# Shaping a minibinder against the ferric uptake regulation protein

This site on the ferric uptake regulation protein of Burkholderiaceae posed a mixed chemical problem. Arginines, carboxylates and glutamines lay beside exposed aromatic rings, so a binder had to cover nonpolar surface while compensating polar groups for the water they lost. All structures and outcomes here were computed, and none came from an assay.

Target sequence: MPIDVAEELRRVGLRATVPRMKVLSFFLDEQQRHFTAEDVCRQVADEKLNISFGSIYRVLQQFVDAKILRSGTLHSTKIVYELNNGQDHDHAICMSCGKIEEFYDPVFDARQKEIGESVGFLVVGRQLVLQGYCVKCRATAPRPTGDAEG

Starting binder, 74 residues: GEEERRRRKERLARIARRRAREIIAEPDPERYLRLAREFARFLNRIEAEFPDDPEAIAEIDRLMLRVLEKLMQQ

The binder met the target through its second and third helices and the loop between them. Each design was made from, and compared with, the parent sequence, meaning the best one so far.

Design 1. Serine in place of the binder's loop residue Asp52, with phenylalanine in place of Leu65 in helix 3, seemed to hurt predicted binding badly. Asp52 had formed a salt bridge with target Arg15, whereas serine found no steady partner. Binder Glu47 also lost its links to target Arg20 and Gln62. The new ring rested against target Phe53, apparently without making up for these losses, though neither substitution was tested alone.

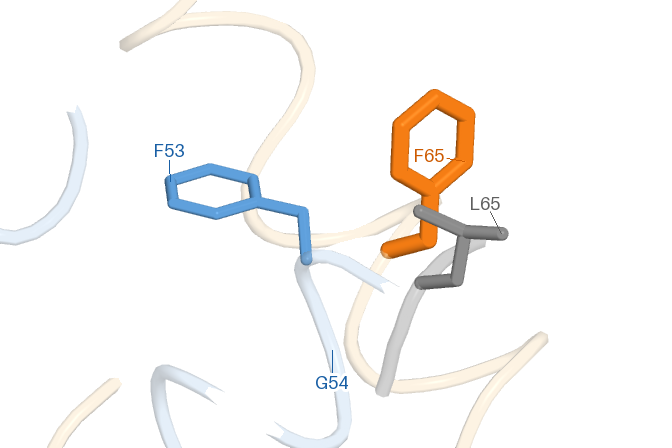
Phenylalanine (orange) in place of Leu65 (gray), with target Phe53 and Gly54 (blue). Here and below, any dashes link polar atoms that lie close in one sampled model; the discussion ignores those that don't recur across predictions.

Design 2. With methionine in place of Ala36 in helix 2, the design was predicted to be a stronger binder. Alanine had only grazed target Tyr57, while methionine packed against it. The longer, flexible side chain probably covered the ring better, outweighing a lost contact between binder Arg37 and target Ile79. Met36 was carried forward.

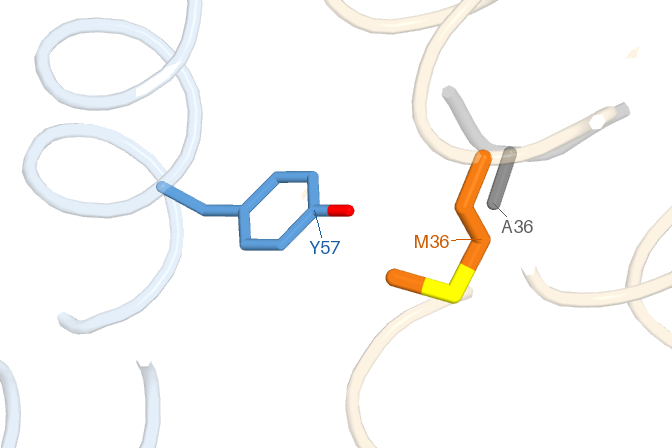
Methionine in place of Ala36, with target Tyr57.

Design 3. Glutamate in place of Arg66 in helix 3 left computed binding about level with the parent sequence. Neither side chain made steady contact with the target, which likely explained why reversing the charge mattered so little. Arg66 stayed.

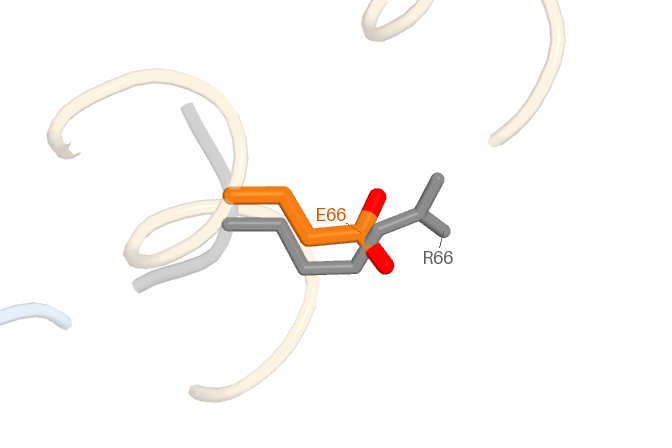
Glutamate in place of Arg66, with no target residue near enough to draw.

Design 4. When alanine in place of Glu47 and glycine in place of Asp61 were modeled, the complex was greatly destabilized. From helices 2 and 3, both carboxylates had formed salt bridges with target Arg58. Glu47 had also engaged target Arg20 and Gln62, and Asp61 had leaned on target Ser55. The variant could not be placed reliably, plausibly because the target's arginines had lost their countercharges.

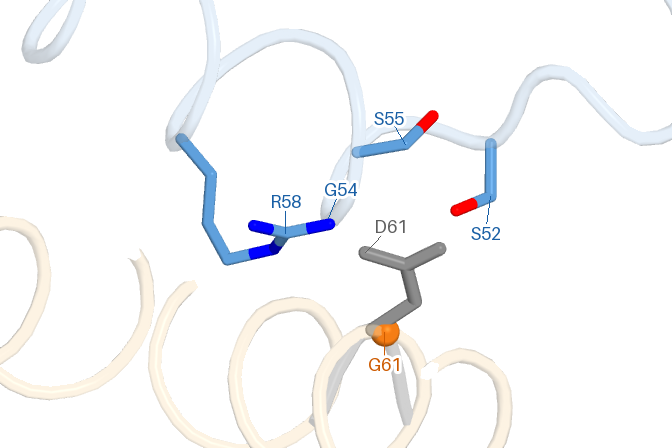
Glycine in place of Asp61, laid onto the parent's pose, with target Ser52, Gly54, Ser55 and Arg58.

Design 5. Aspartate in place of Asn44 in helix 2, with isoleucine in place of Leu65, appeared to weaken modeled binding. Asparagine had hydrogen-bonded to target Gln62 and to both the side chain and backbone of target Arg58. Aspartate kept the glutamine bond and gained a salt bridge to the arginine, but lost the backbone bond, presumably for want of an amide donor. Isoleucine, like leucine, only brushed the target. Binder Ala40, Arg41 and Leu43 lost packing, while Leu33 and Asp61 gained contacts. The pair was dropped.

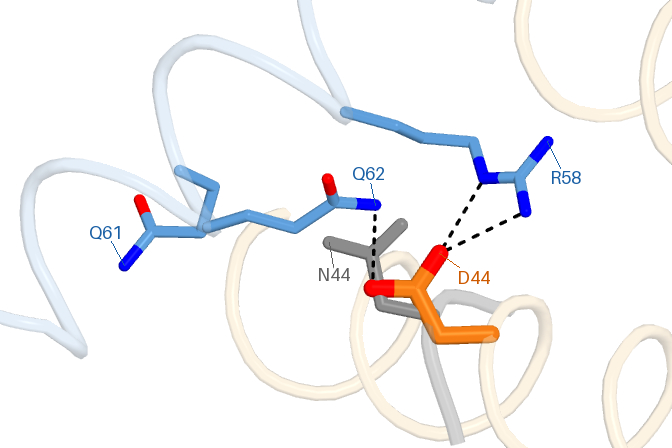
Aspartate in place of Asn44, with target Arg58, Gln61 and Gln62.

Design 6. Lysine in place of Glu30 and glutamate in place of Arg41, both in helix 2, made a much weaker predicted binder. Position 30 had no steady target contact before or after. Arg41, however, had formed a salt bridge with target Asp65, and glutamate put a like charge there. Repulsion was the likelier cause, though the pairing left it unproven.

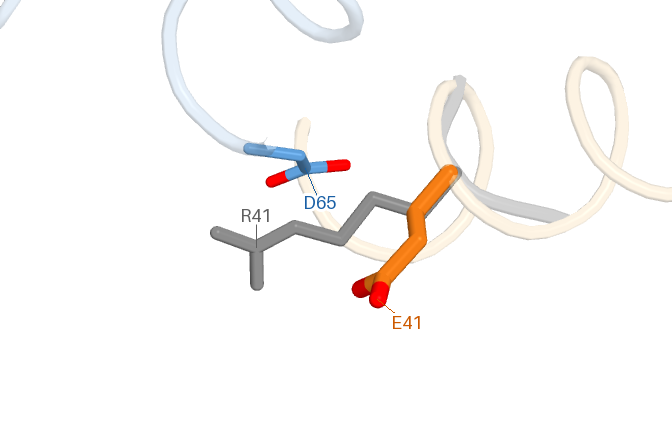
Glutamate in place of Arg41, with target Asp65.

Design 7. For tryptophan in place of Asn44, the result was a large loss in computed binding. No dependable pose emerged. The bulky indole probably could neither fit where the small amide had sat nor reproduce its hydrogen bonds to target Arg58 and Gln62.

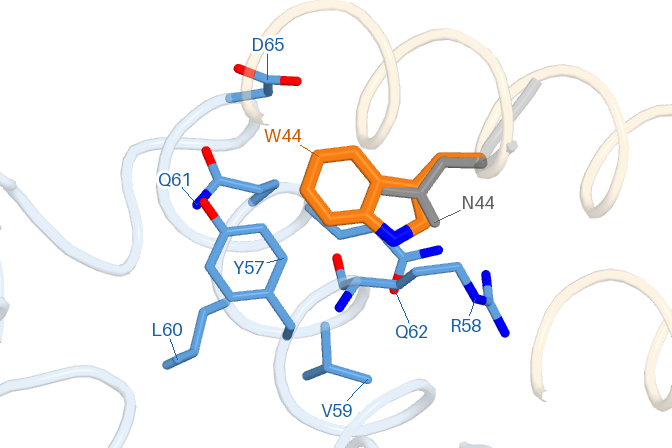
Tryptophan in place of Asn44, laid onto the parent's pose, with target residues including Arg58, Gln61 and Gln62.

Design 8. Modeling tryptophan in place of Leu43 and arginine in place of Glu47, both in helix 2, severely destabilized the complex. Leucine had lain against target Arg58, and glutamate had paired with target Arg20 and Arg58. Crowding and positive charge facing positive charge were both plausible causes, but the variant's pose was too uncertain to interpret.

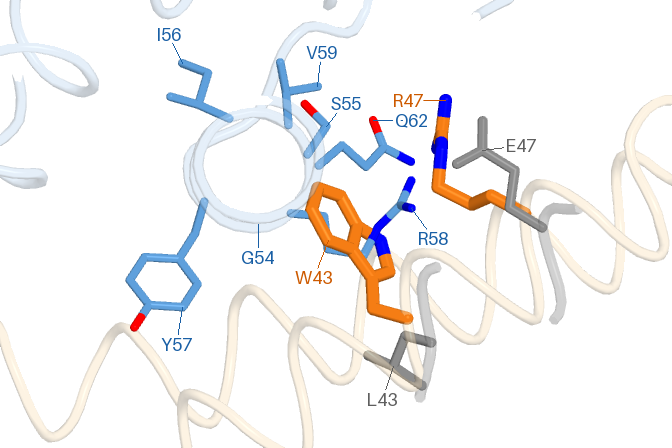
Tryptophan and arginine in place of Leu43 and Glu47, laid onto the parent's pose, with target residues including Tyr57, Arg58 and Gln62.

Design 9. Phenylalanine in place of Ile60 in helix 3 seemed to do great harm to predicted binding. Isoleucine had packed against target Arg58, which the ring scarcely touched. Binder Glu47 lost its hydrogen bond to target Gln62, although binder Leu65 gained packing on target Phe53. The larger, rigid side chain may have disturbed the polar network around the arginine.

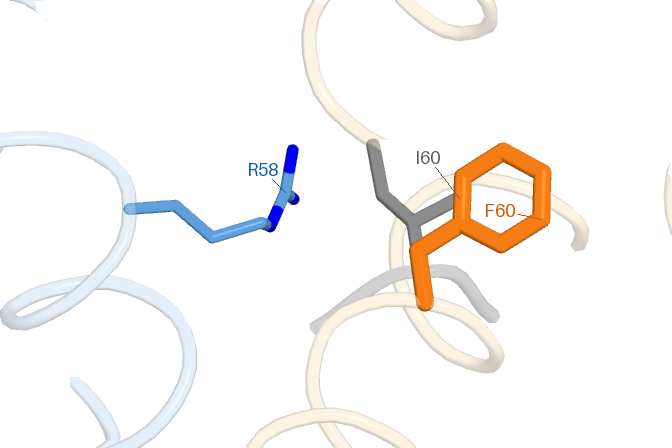
Phenylalanine in place of Ile60, with target Arg58.

Design 10. With glutamine in place of Leu68 in helix 3, the design was a weaker binder in the prediction. Leucine had covered both Phe53 and Tyr57 of the target, whereas glutamine kept only the tyrosine. A polar amide was probably a poorer match for this aromatic patch.

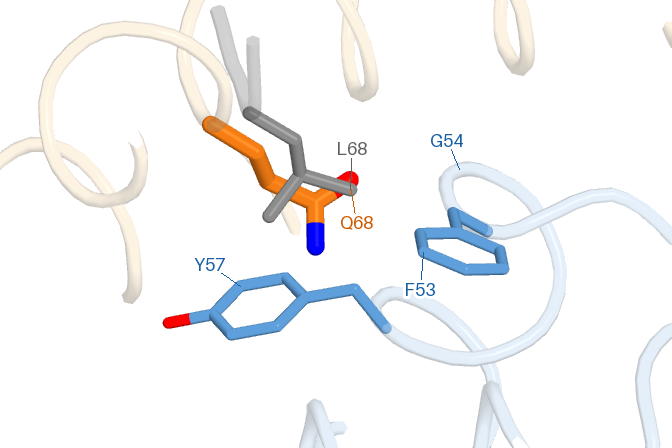
Glutamine in place of Leu68, with target Phe53, Gly54 and Tyr57.

Design 11. Leucine in place of Ile60, with glycine in place of Leu65, brought a gain in computed binding over the parent sequence. Local contacts did not explain it, since Leu60 only skimmed target Arg58 and Gly65 hardly met target Gly54. Farther away, binder Glu30 gained packing on target Thr77, and binder Leu71 and Met72 on target Glu38. The helices may have settled differently, though neither substitution could be credited alone. Both were carried forward.

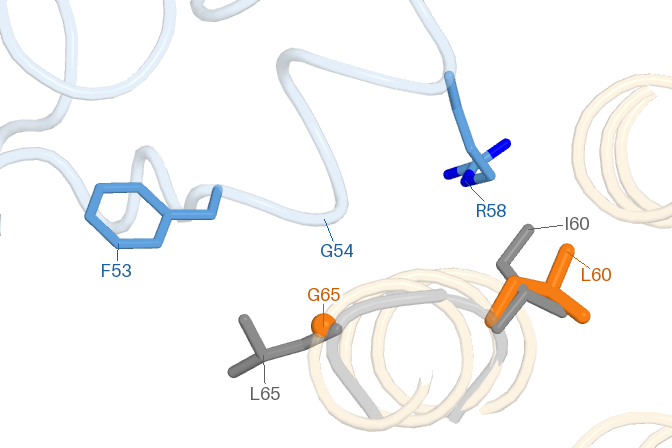
Leucine and glycine in place of Ile60 and Leu65, with target Phe53, Gly54 and Arg58.

Design 12. When phenylalanine in place of Arg37 in helix 2 was modeled, the complex was destabilized. Arginine had lightly touched target Tyr57 and Ile79, and the ring instead packed against target Gln61. Meanwhile, binder Glu30, Leu71 and Met72 lost contact with target Thr77, Glu38 and Cys41, respectively. A local gain apparently came at the expense of the interface's edges.

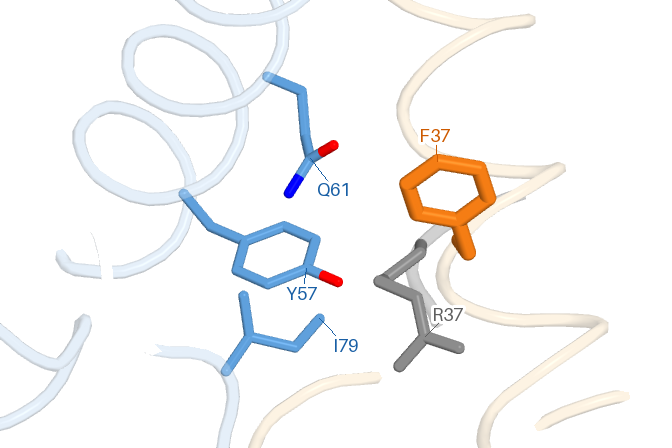
Phenylalanine in place of Arg37, with target Tyr57, Gln61 and Ile79.

Design 13. Aspartate in place of Glu30, with glutamate in place of Asp61, appeared to hurt modeled binding severely. Glu30 had rested on target Thr77, and Asp61 had met target Ser55 and Arg58. Although both charges were preserved, no reliable pose was found. An extra methylene at position 61 may have spoiled the salt bridge's geometry, but the shortening at position 30 could also have contributed.

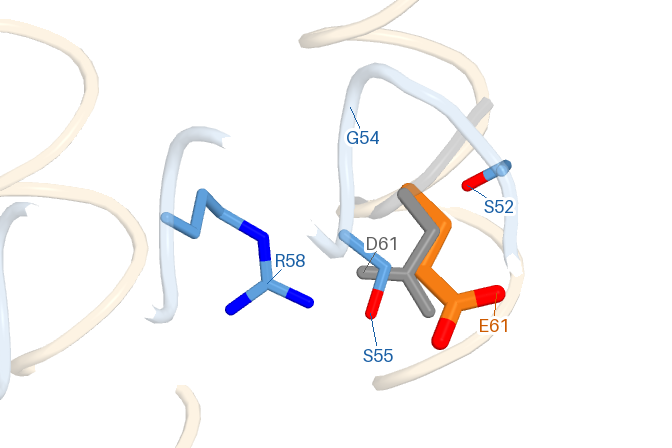
Glutamate in place of Asp61, with target Ser52, Gly54, Ser55 and Arg58.

Design 14. Tyrosine in place of Glu30 gave a binder predicted to be about as effective as the parent sequence. It kept the contact with target Thr77 and added packing and a hydrogen bond to target Ser76. At the rim, such a bond may merely have replaced one to water. Glu30 stayed.

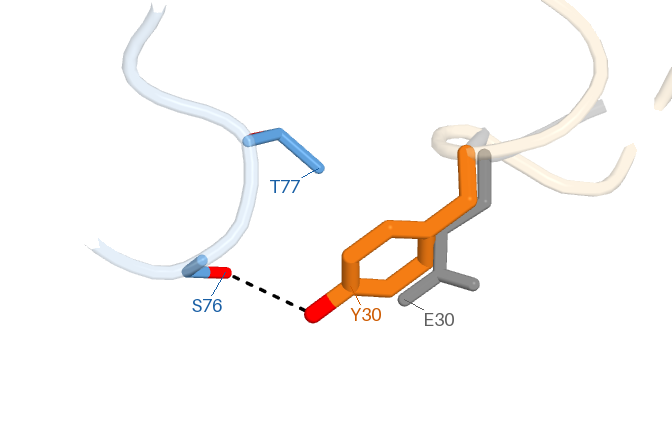
Tyrosine in place of Glu30, with target Ser76 and Thr77.

Design 15. For threonine in place of Pro51 and asparagine in place of Asp52, both in the loop, computed binding fell far below the parent's. Proline had grazed target Arg15 and aspartate had paired with it, but neither replacement held a steady contact. The salt bridge from binder Glu47 to target Arg20 also vanished, along with some peripheral packing. The resemblance to design 1 suggested that the loop's negative charge mattered, although removing proline may also have loosened its backbone.

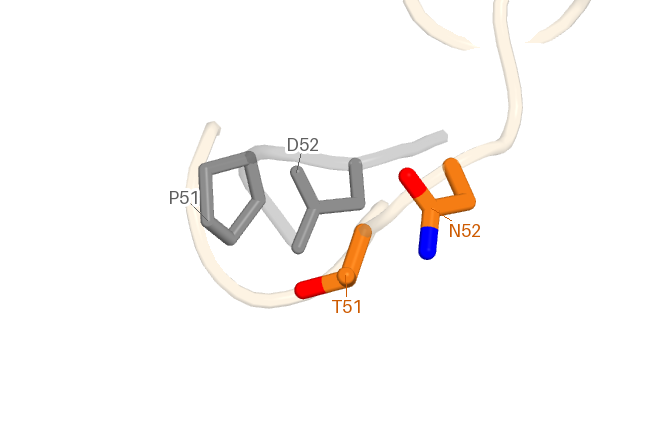
Threonine and asparagine in place of Pro51 and Asp52, with the parent laid onto the new pose and no target residue near enough to draw.

Design 16. With valine in place of Leu33 in helix 2 and glutamate in place of Met72 in helix 3, the modeled complex was about as stable as before. Valine kept target Thr77 and added Ile79. Glutamate kept target Phe53 but gave up methionine's contacts with target Glu38, Cys41 and Arg42. Binder Arg37 gained a hydrogen bond to target Ser71, and binder Asn44 packed against target Arg58. Gains and losses may have canceled, and neither substitution was kept.

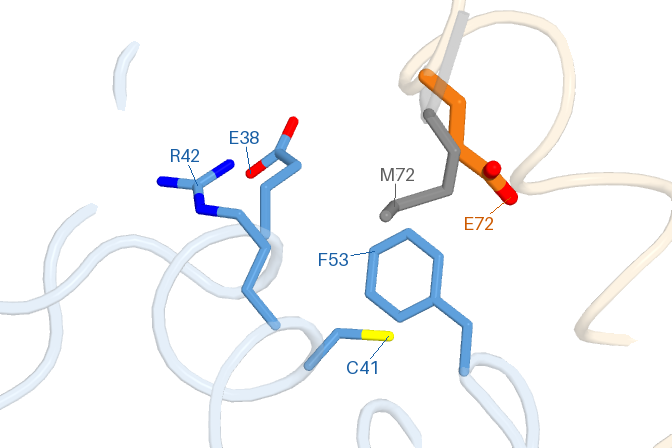
Glutamate in place of Met72, with target Glu38, Cys41, Arg42 and Phe53.

The best overall was design 11, which carried methionine in place of Ala36, leucine in place of Ile60 and glycine in place of Leu65. Its interface was modeled with confidence, and its predicted binding was far better than the starting binder's.

Final sequence: GEEERRRRKERLARIARRRAREIIAEPDPERYLRLMREFARFLNRIEAEFPDDPEAIAELDRLMGRVLEKLMQQ

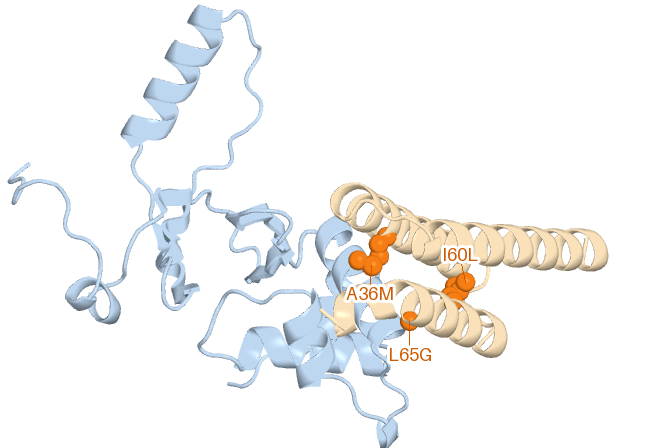
The final complex, with the target pale blue, the binder pale orange and the substituted side chains as orange spheres.

The predictions favored a binder that surrounded target Arg58 with carboxylates at positions 47 and 61, a small neutral amide at 44, and aliphatic side chains at 43 and 60. Flanking salt bridges joined binder Asp52 to target Arg15 and binder Arg41 to target Asp65. The target's aromatic patch, Phe53 and Tyr57, suited nonpolar partners such as binder Met36, Met64 and Leu68. Glycine at binder position 65 was favored alongside Leu60, while positions 30 and 66, and 33 and 72 as a pair, tolerated some change. The predictions argued against removing or reversing the central paired charges, placing aromatic bulk at 37, 44 or 60, putting a polar amide at 68 and, less certainly, enlarging Leu43 or lengthening Asp61.